# Designing a minibinder against CheW

The target is chemotaxis protein CheW from Euryarchaeota.

Target sequence: MTENDTQVIEFELNDKRYCVDLNYVAEIVDKGDLTQIPNTPSHIEGVMDLRGETTTIINPKIVFDLQNNTDGKRIIVFEGANQDSDDNIGWIVDEVHQVRQITEQEVDDPIKTENVKGVIKEDGDFVIWVEPPEVHSNQK

Starting binder: NPNESAADVAVKILRMAQERYEEALKANGGKVGISEKQLFTRVIKIAHELADKEISGDEAYKKLDAVLDLLN

A model of the two together, with the target as the first chain:
Amino acid sequence: MTENDTQVIEFELNDKRYCVDLNYVAEIVDKGDLTQIPNTPSHIEGVMDLRGETTTIINPKIVFDLQNNTDGKRIIVFEGANQDSDDNIGWIVDEVHQVRQITEQEVDDPIKTENVKGVIKEDGDFVIWVEPPEVHSNQK
Amino acid sequence: NPNESAADVAVKILRMAQERYEEALKANGGKVGISEKQLFTRVIKIAHELADKEISGDEAYKKLDAVLDLLN
């Protein structure tokens, strides 16, 4: 099929379902040691060294104004998000599930915000389809 | 609607928020009371409360109205 299917990785924050485009995901790893960066926004958990490259770790629970009552266990590492930075970005999440394919019929009309691409409906339930973290804003 | 699922309501309120945000930007020359991120963060929270059956569909729309007032 030409352009009406998208592969996503589903993950959880506080038992709520979210997903992100597989195309943005470089890898998924267990949480390692984080080095905190002073004077950064609260959603920056720290940085992690991953095979010689620095990855900035973002806590999407803070970004989405959720309760931050459990430590995340997995890191979703994204491809370099855009051309303004060499650093990788990762999200710390509670669980990561299998890749799934979504169709245009499963997605209601797109919601054009920086963080949300849409909602995928499943009879009586839903998954929030989100973008990679926005910490990586264009510098000036 | 008496037969709306939580998912149906979630999509509706997110769409309503998007439309009202765009209208508020146009009406106020690009000035709104809260950011797009702040708006949608609050609206997603309403959707989750509805899915957890903490509120009814009618209560979700009422909460949405309160959030949309923040655009002024």

All structures and binding changes described here are computational predictions, not experimental observations.

## Trial 1: V11I

On the binder's first helix, V11 rests against target D108, V119 and K121. Would the V11I variant bind more weakly than the starting design, or more strongly?

Probably neither; the two are predicted to be roughly equal. I11 still touches D108 and K121 but leaves V119, so extra hydrocarbon seems to add little. The starting design remains the baseline.

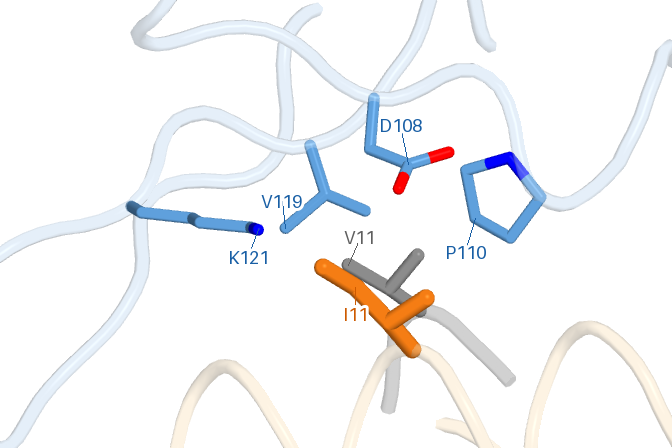
V11I beside target D108, P110, V119 and K121, with the old side chain gray, the new one orange and target residues blue. Throughout, dashed lines are the polar contacts of just the one model drawn; the text counts only contacts that most of the models share.

## Trial 2: K37D

K37, on the binder's second helix, touches target V63. Would K37D count as an affinity-maturing change?

No, it erodes predicted affinity, and K37 stays. The variant cannot be placed reliably on the target. One possible reason is that aspartate brings negative charge near target E114 and E134.

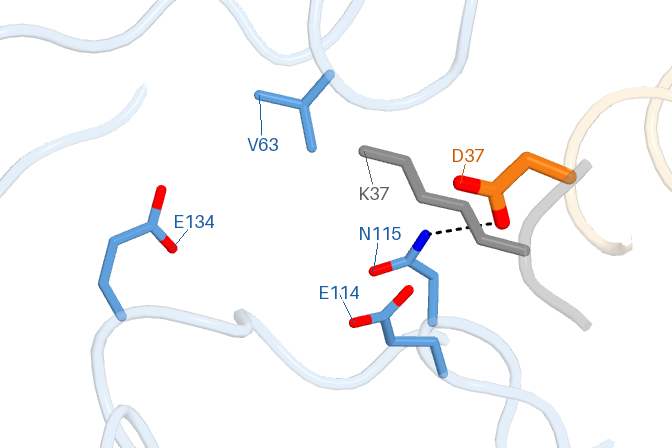
K37D with target V63, E114, N115 and E134.

## Trial 3: R15E

R15, on the binder's first helix, forms a salt bridge with target D108 and touches D109. Is binding lower or higher after R15E?

Neither; predicted binding is essentially the same, and the baseline keeps R15. E15 loses the bridge and sits near the like charge of D109, so the contacts do not explain this tolerance.

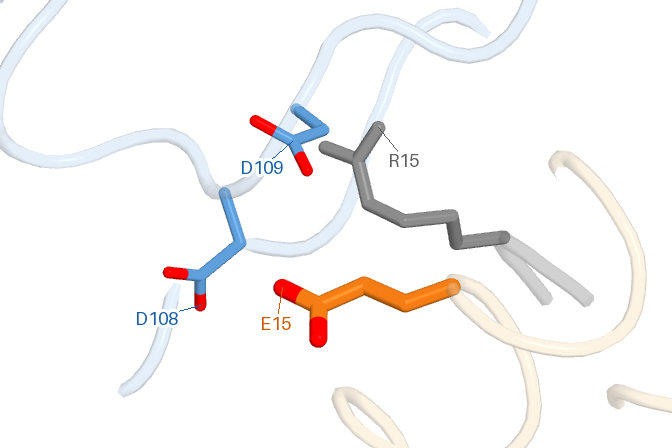
R15E with target D108 and D109.

## Trial 4: D8Y

Binder D8, also on the first helix, forms a salt bridge with target K121. Does D8Y compromise binding?

Yes, modelled binding is compromised, so D8 stays. No dependable bound structure emerges, but neutral tyrosine cannot replace the charge pairing, which may account for the loss.

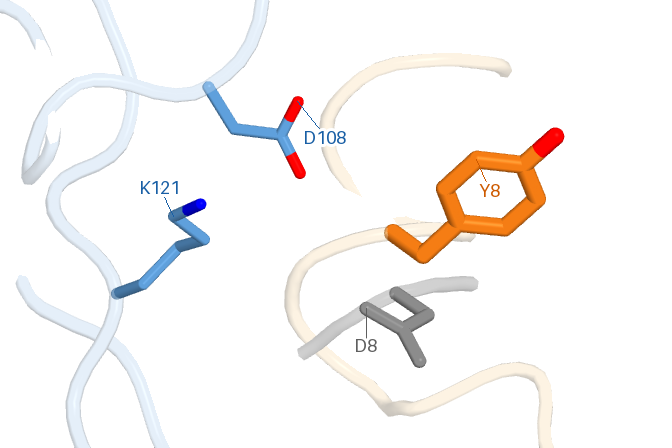
D8Y with target D108 and K121.

## Trial 5: F40I

F40, on the binder's second helix, lies against target T113. Is F40I worth making?

Probably, yes: a gain in binding is predicted. I40 keeps the T113 contact, and a smaller, branched side chain may fit there more easily than a ring. F40I enters the baseline.

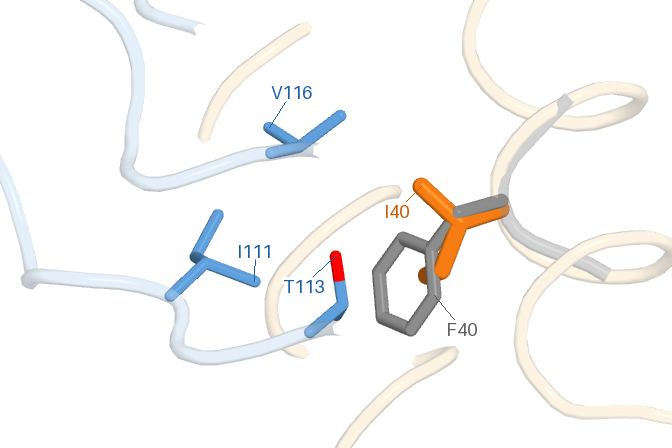
F40I with target I111, T113 and V116.

## Trial 6: A51Y

Farther along that helix, binder A51 touches target F126. Would the A51Y variant bind more weakly than the baseline, or more strongly?

More weakly, the prediction says. Y51 touches target D125 and F126 and hydrogen-bonds to D125, yet accommodating its bulk may cost more than these contacts return. A51 stays.

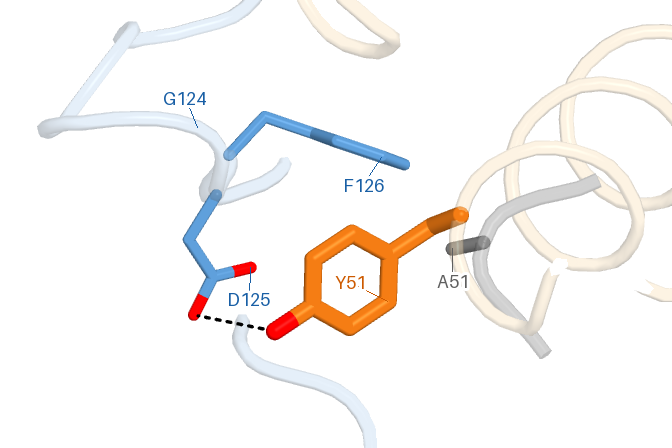
A51Y with target G124, D125 and F126.

## Trial 7: A47F

One turn earlier, binder A47 also touches target F126. Would A47F be an affinity-maturing change?

Yes, predicted affinity improves. F47 reaches target V119, F126 and I128, apparently filling a hydrophobic patch that alanine leaves open.

Elsewhere, binder A6, A10 and L14 gain contacts with target F126, V119 and V116, respectively, while binder I44 leaves I128 and binder H48 leaves F126. A47F joins F40I in the baseline.

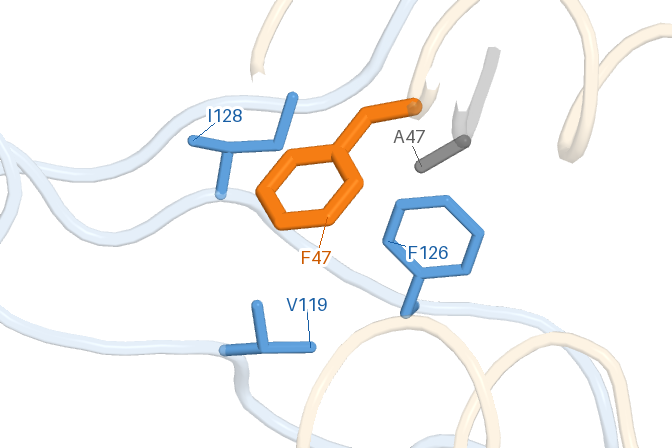
A47F with target V119, F126 and I128.

## Trial 8: A10G

A10, on the binder's first helix, now sits against target V119 and F126. Is binding lower or higher after A10G?

Predicted binding is much lower, and the bound arrangement becomes uncertain. Glycine removes a methyl group from the hydrophobic patch and tends to destabilize helices; either could contribute. A10 stays.

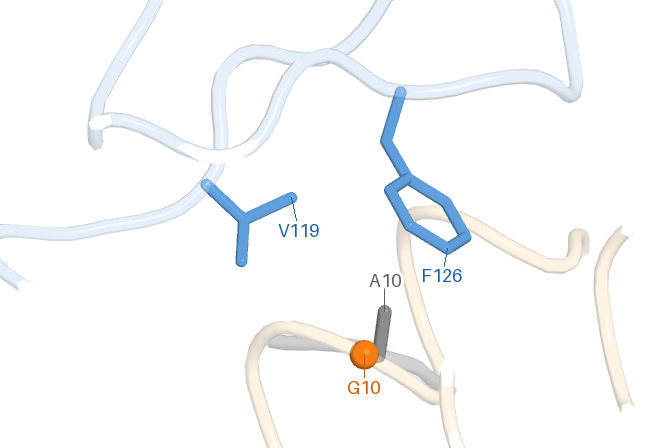
A10G with target V119 and F126.

## Trial 9: A51I

In the current baseline, binder A51 touches target K16 as well as F126. Does A51I compromise binding?

Yes, predicted binding suffers badly, and the variant has no reliable placement. Together with A51Y, this suggests that the position has little room for a large side chain, whether aromatic or branched. A51 stays.

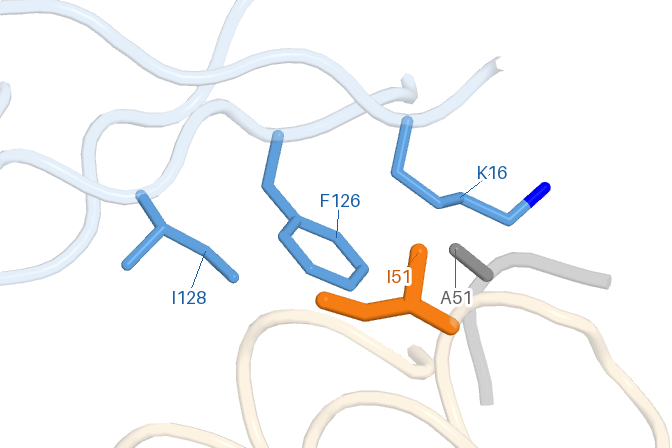
A51I with target K16, F126 and I128.

## Trial 10: D52L

D52, on the binder's second helix, lies against target K16 and forms a salt bridge with it. Is D52L worth making?

Probably not; binding is predicted to fall sharply. L52 only grazes target N14 and D15. Binder A7 gains target F126, but binder V11, L14 and Q18 lose target K121, G118 and T113, respectively. The salt bridge may help seat the whole binder, and D52 stays.

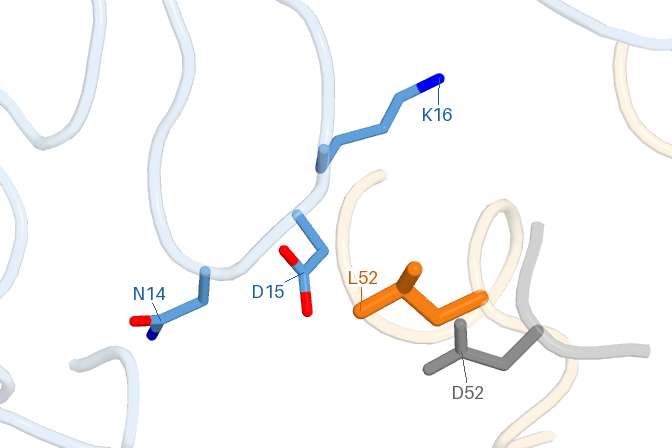
D52L with target N14, D15 and K16.

## Trial 11: K45F

Binder K45, on the second helix, rests against target D65 in a salt bridge. Would the K45F variant bind more weakly or more strongly?

Far more weakly, by prediction. F45 finds no lasting partner, and binder Q18 loses target T113. A hydrophobic ring seems a poor substitute for a positive charge facing aspartate. K45 stays.

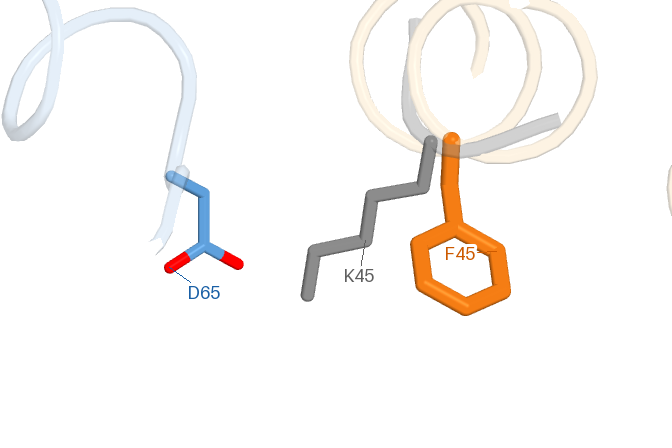
K45F with target D65.

## Trial 12: T41I

T41, on the binder's second helix, touches target F64 and D65. Would T41I mature affinity?

Yes, computed affinity rises. I41 touches only F64, and binder E36 loses its contact and backbone hydrogen bond with target E114. The gain may come from presenting a fully nonpolar side chain to the F64 ring. T41I is carried forward.

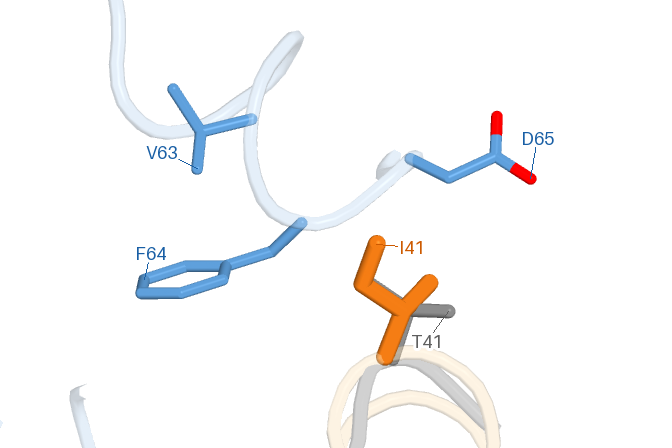
T41I with target V63, F64 and D65.

## Trial 13: F47H

Binder F47 covers target V119, F126 and I128. Is binding lower or higher after F47H?

Much lower, in the prediction. H47 keeps F126 and I128 but loses V119. Binder E36 is no longer close to the like charge of target E114, which evidently does not compensate. The patch seems to need a large nonpolar side chain, which neither histidine nor alanine supplies. F47 stays.

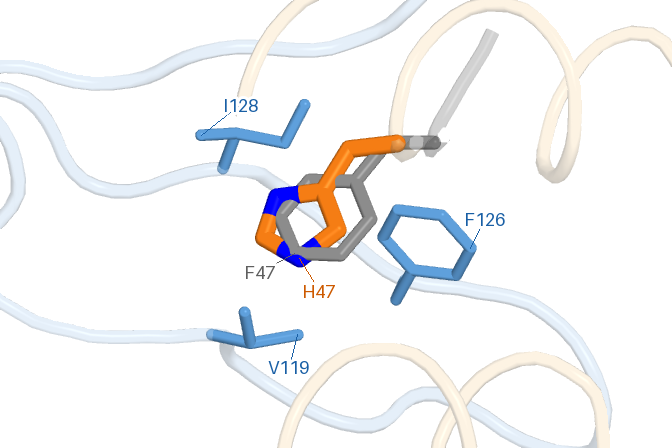
F47H with target V119, F126 and I128.

## Trial 14: I40V

Binder I40 now touches target T113 and V116. Does I40V compromise binding?

No, predicted binding is about the same. V40 keeps only V116, while binder E36 regains its contact and backbone hydrogen bond with target E114. Either compact, branched residue appears to fit, and the baseline keeps I40.

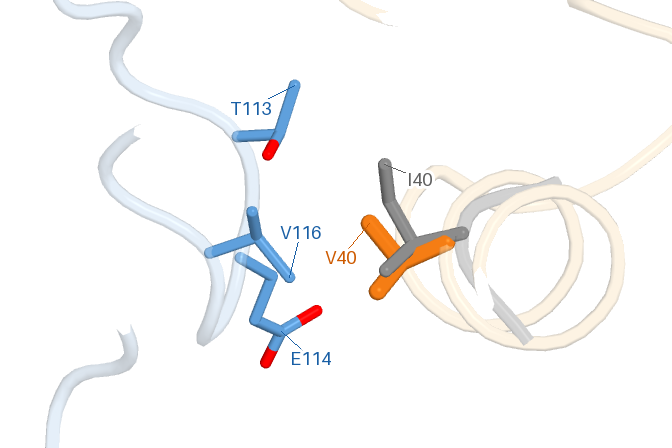
I40V with target T113, E114 and V116.

## Trial 15: E36N

E36, on the binder's second helix, touches target T113 and lies near the negative charge of E114. Is E36N worth making?

Not for binding; little change is expected. N36 removes the like-charge pairing and hydrogen-bonds to the E114 backbone, and binder A7 gains target G124. Losing the T113 contact may offset these gains. E36 stays.

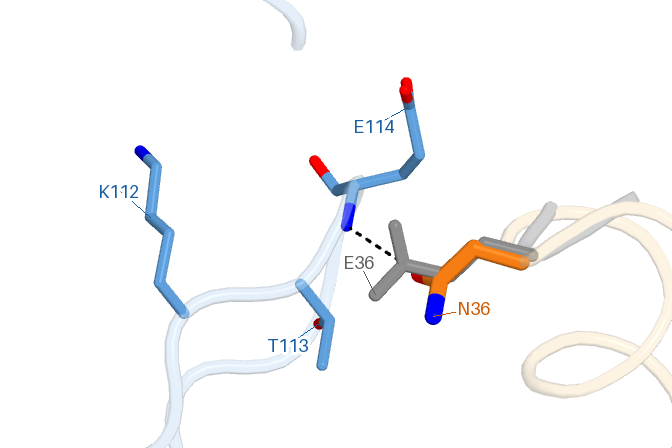
E36N with target K112, T113 and E114.

## Trial 16: V11Q

Binder V11 still rests against target D108, V119 and K121. Would the V11Q variant bind more weakly than the baseline, or more strongly?

More strongly, the prediction says. Q11 keeps those contacts and adds hydrogen bonds to the backbone of target E106 and V119, while binder L50 gains target F126. The amide probably helps by reaching polar backbone groups that valine and isoleucine cannot satisfy. V11Q enters the baseline.

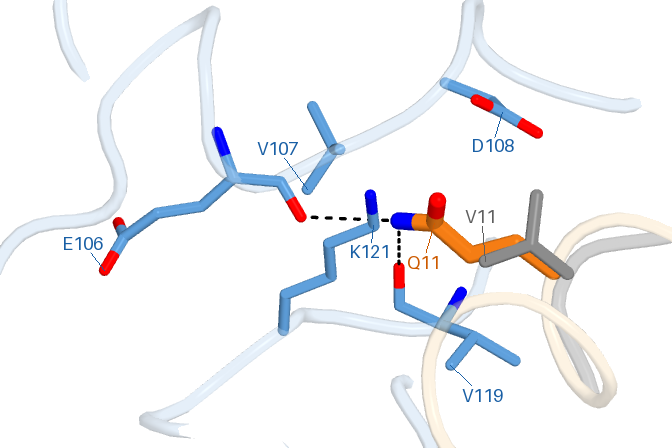
V11Q with target E106, V107, D108, V119 and K121.

## The design with V11Q, F40I, T41I and A47F

The best design combines these changes and is predicted to bind far better than the start.

Final binder: NPNESAADVAQKILRMAQERYEEALKANGGKVGISEKQLIIRVIKIFHELADKEISGDEAYKKLDAVLDLLN

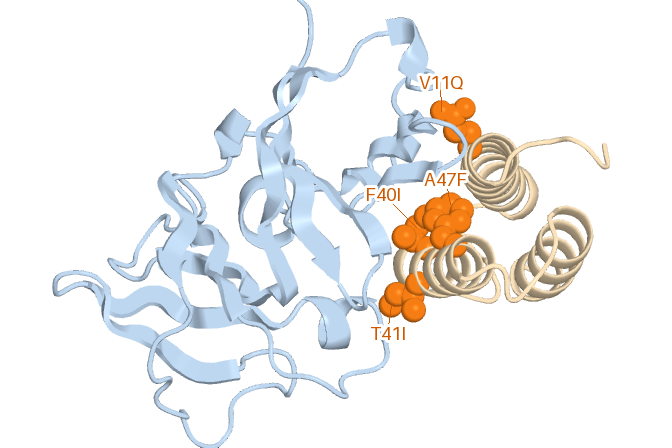
The final complex, with the target pale blue, the binder pale orange and the side chains that differ from the start as orange spheres.

## What CheW wants from a binder

The predictions favor a hydrophobic center: phenylalanine at binder position 47 against target V119, F126 and I128, isoleucine at 41 against target F64, and isoleucine or valine at 40 near target V116. Alanine suits binder positions 10 and 51, both beside target F126.

Around that center, they favor glutamine at 11 to hydrogen-bond with the target backbone, and salt bridges from binder D8, K45 and D52 to target K121, D65 and K16, respectively. Binder positions 15 and 36 tolerate the changes tried, so not every charge matters equally.

They argue against glycine at 10, histidine at 47, bulk at 51, aspartate at 37, and trading the charges at 8, 45 or 52 for large uncharged side chains.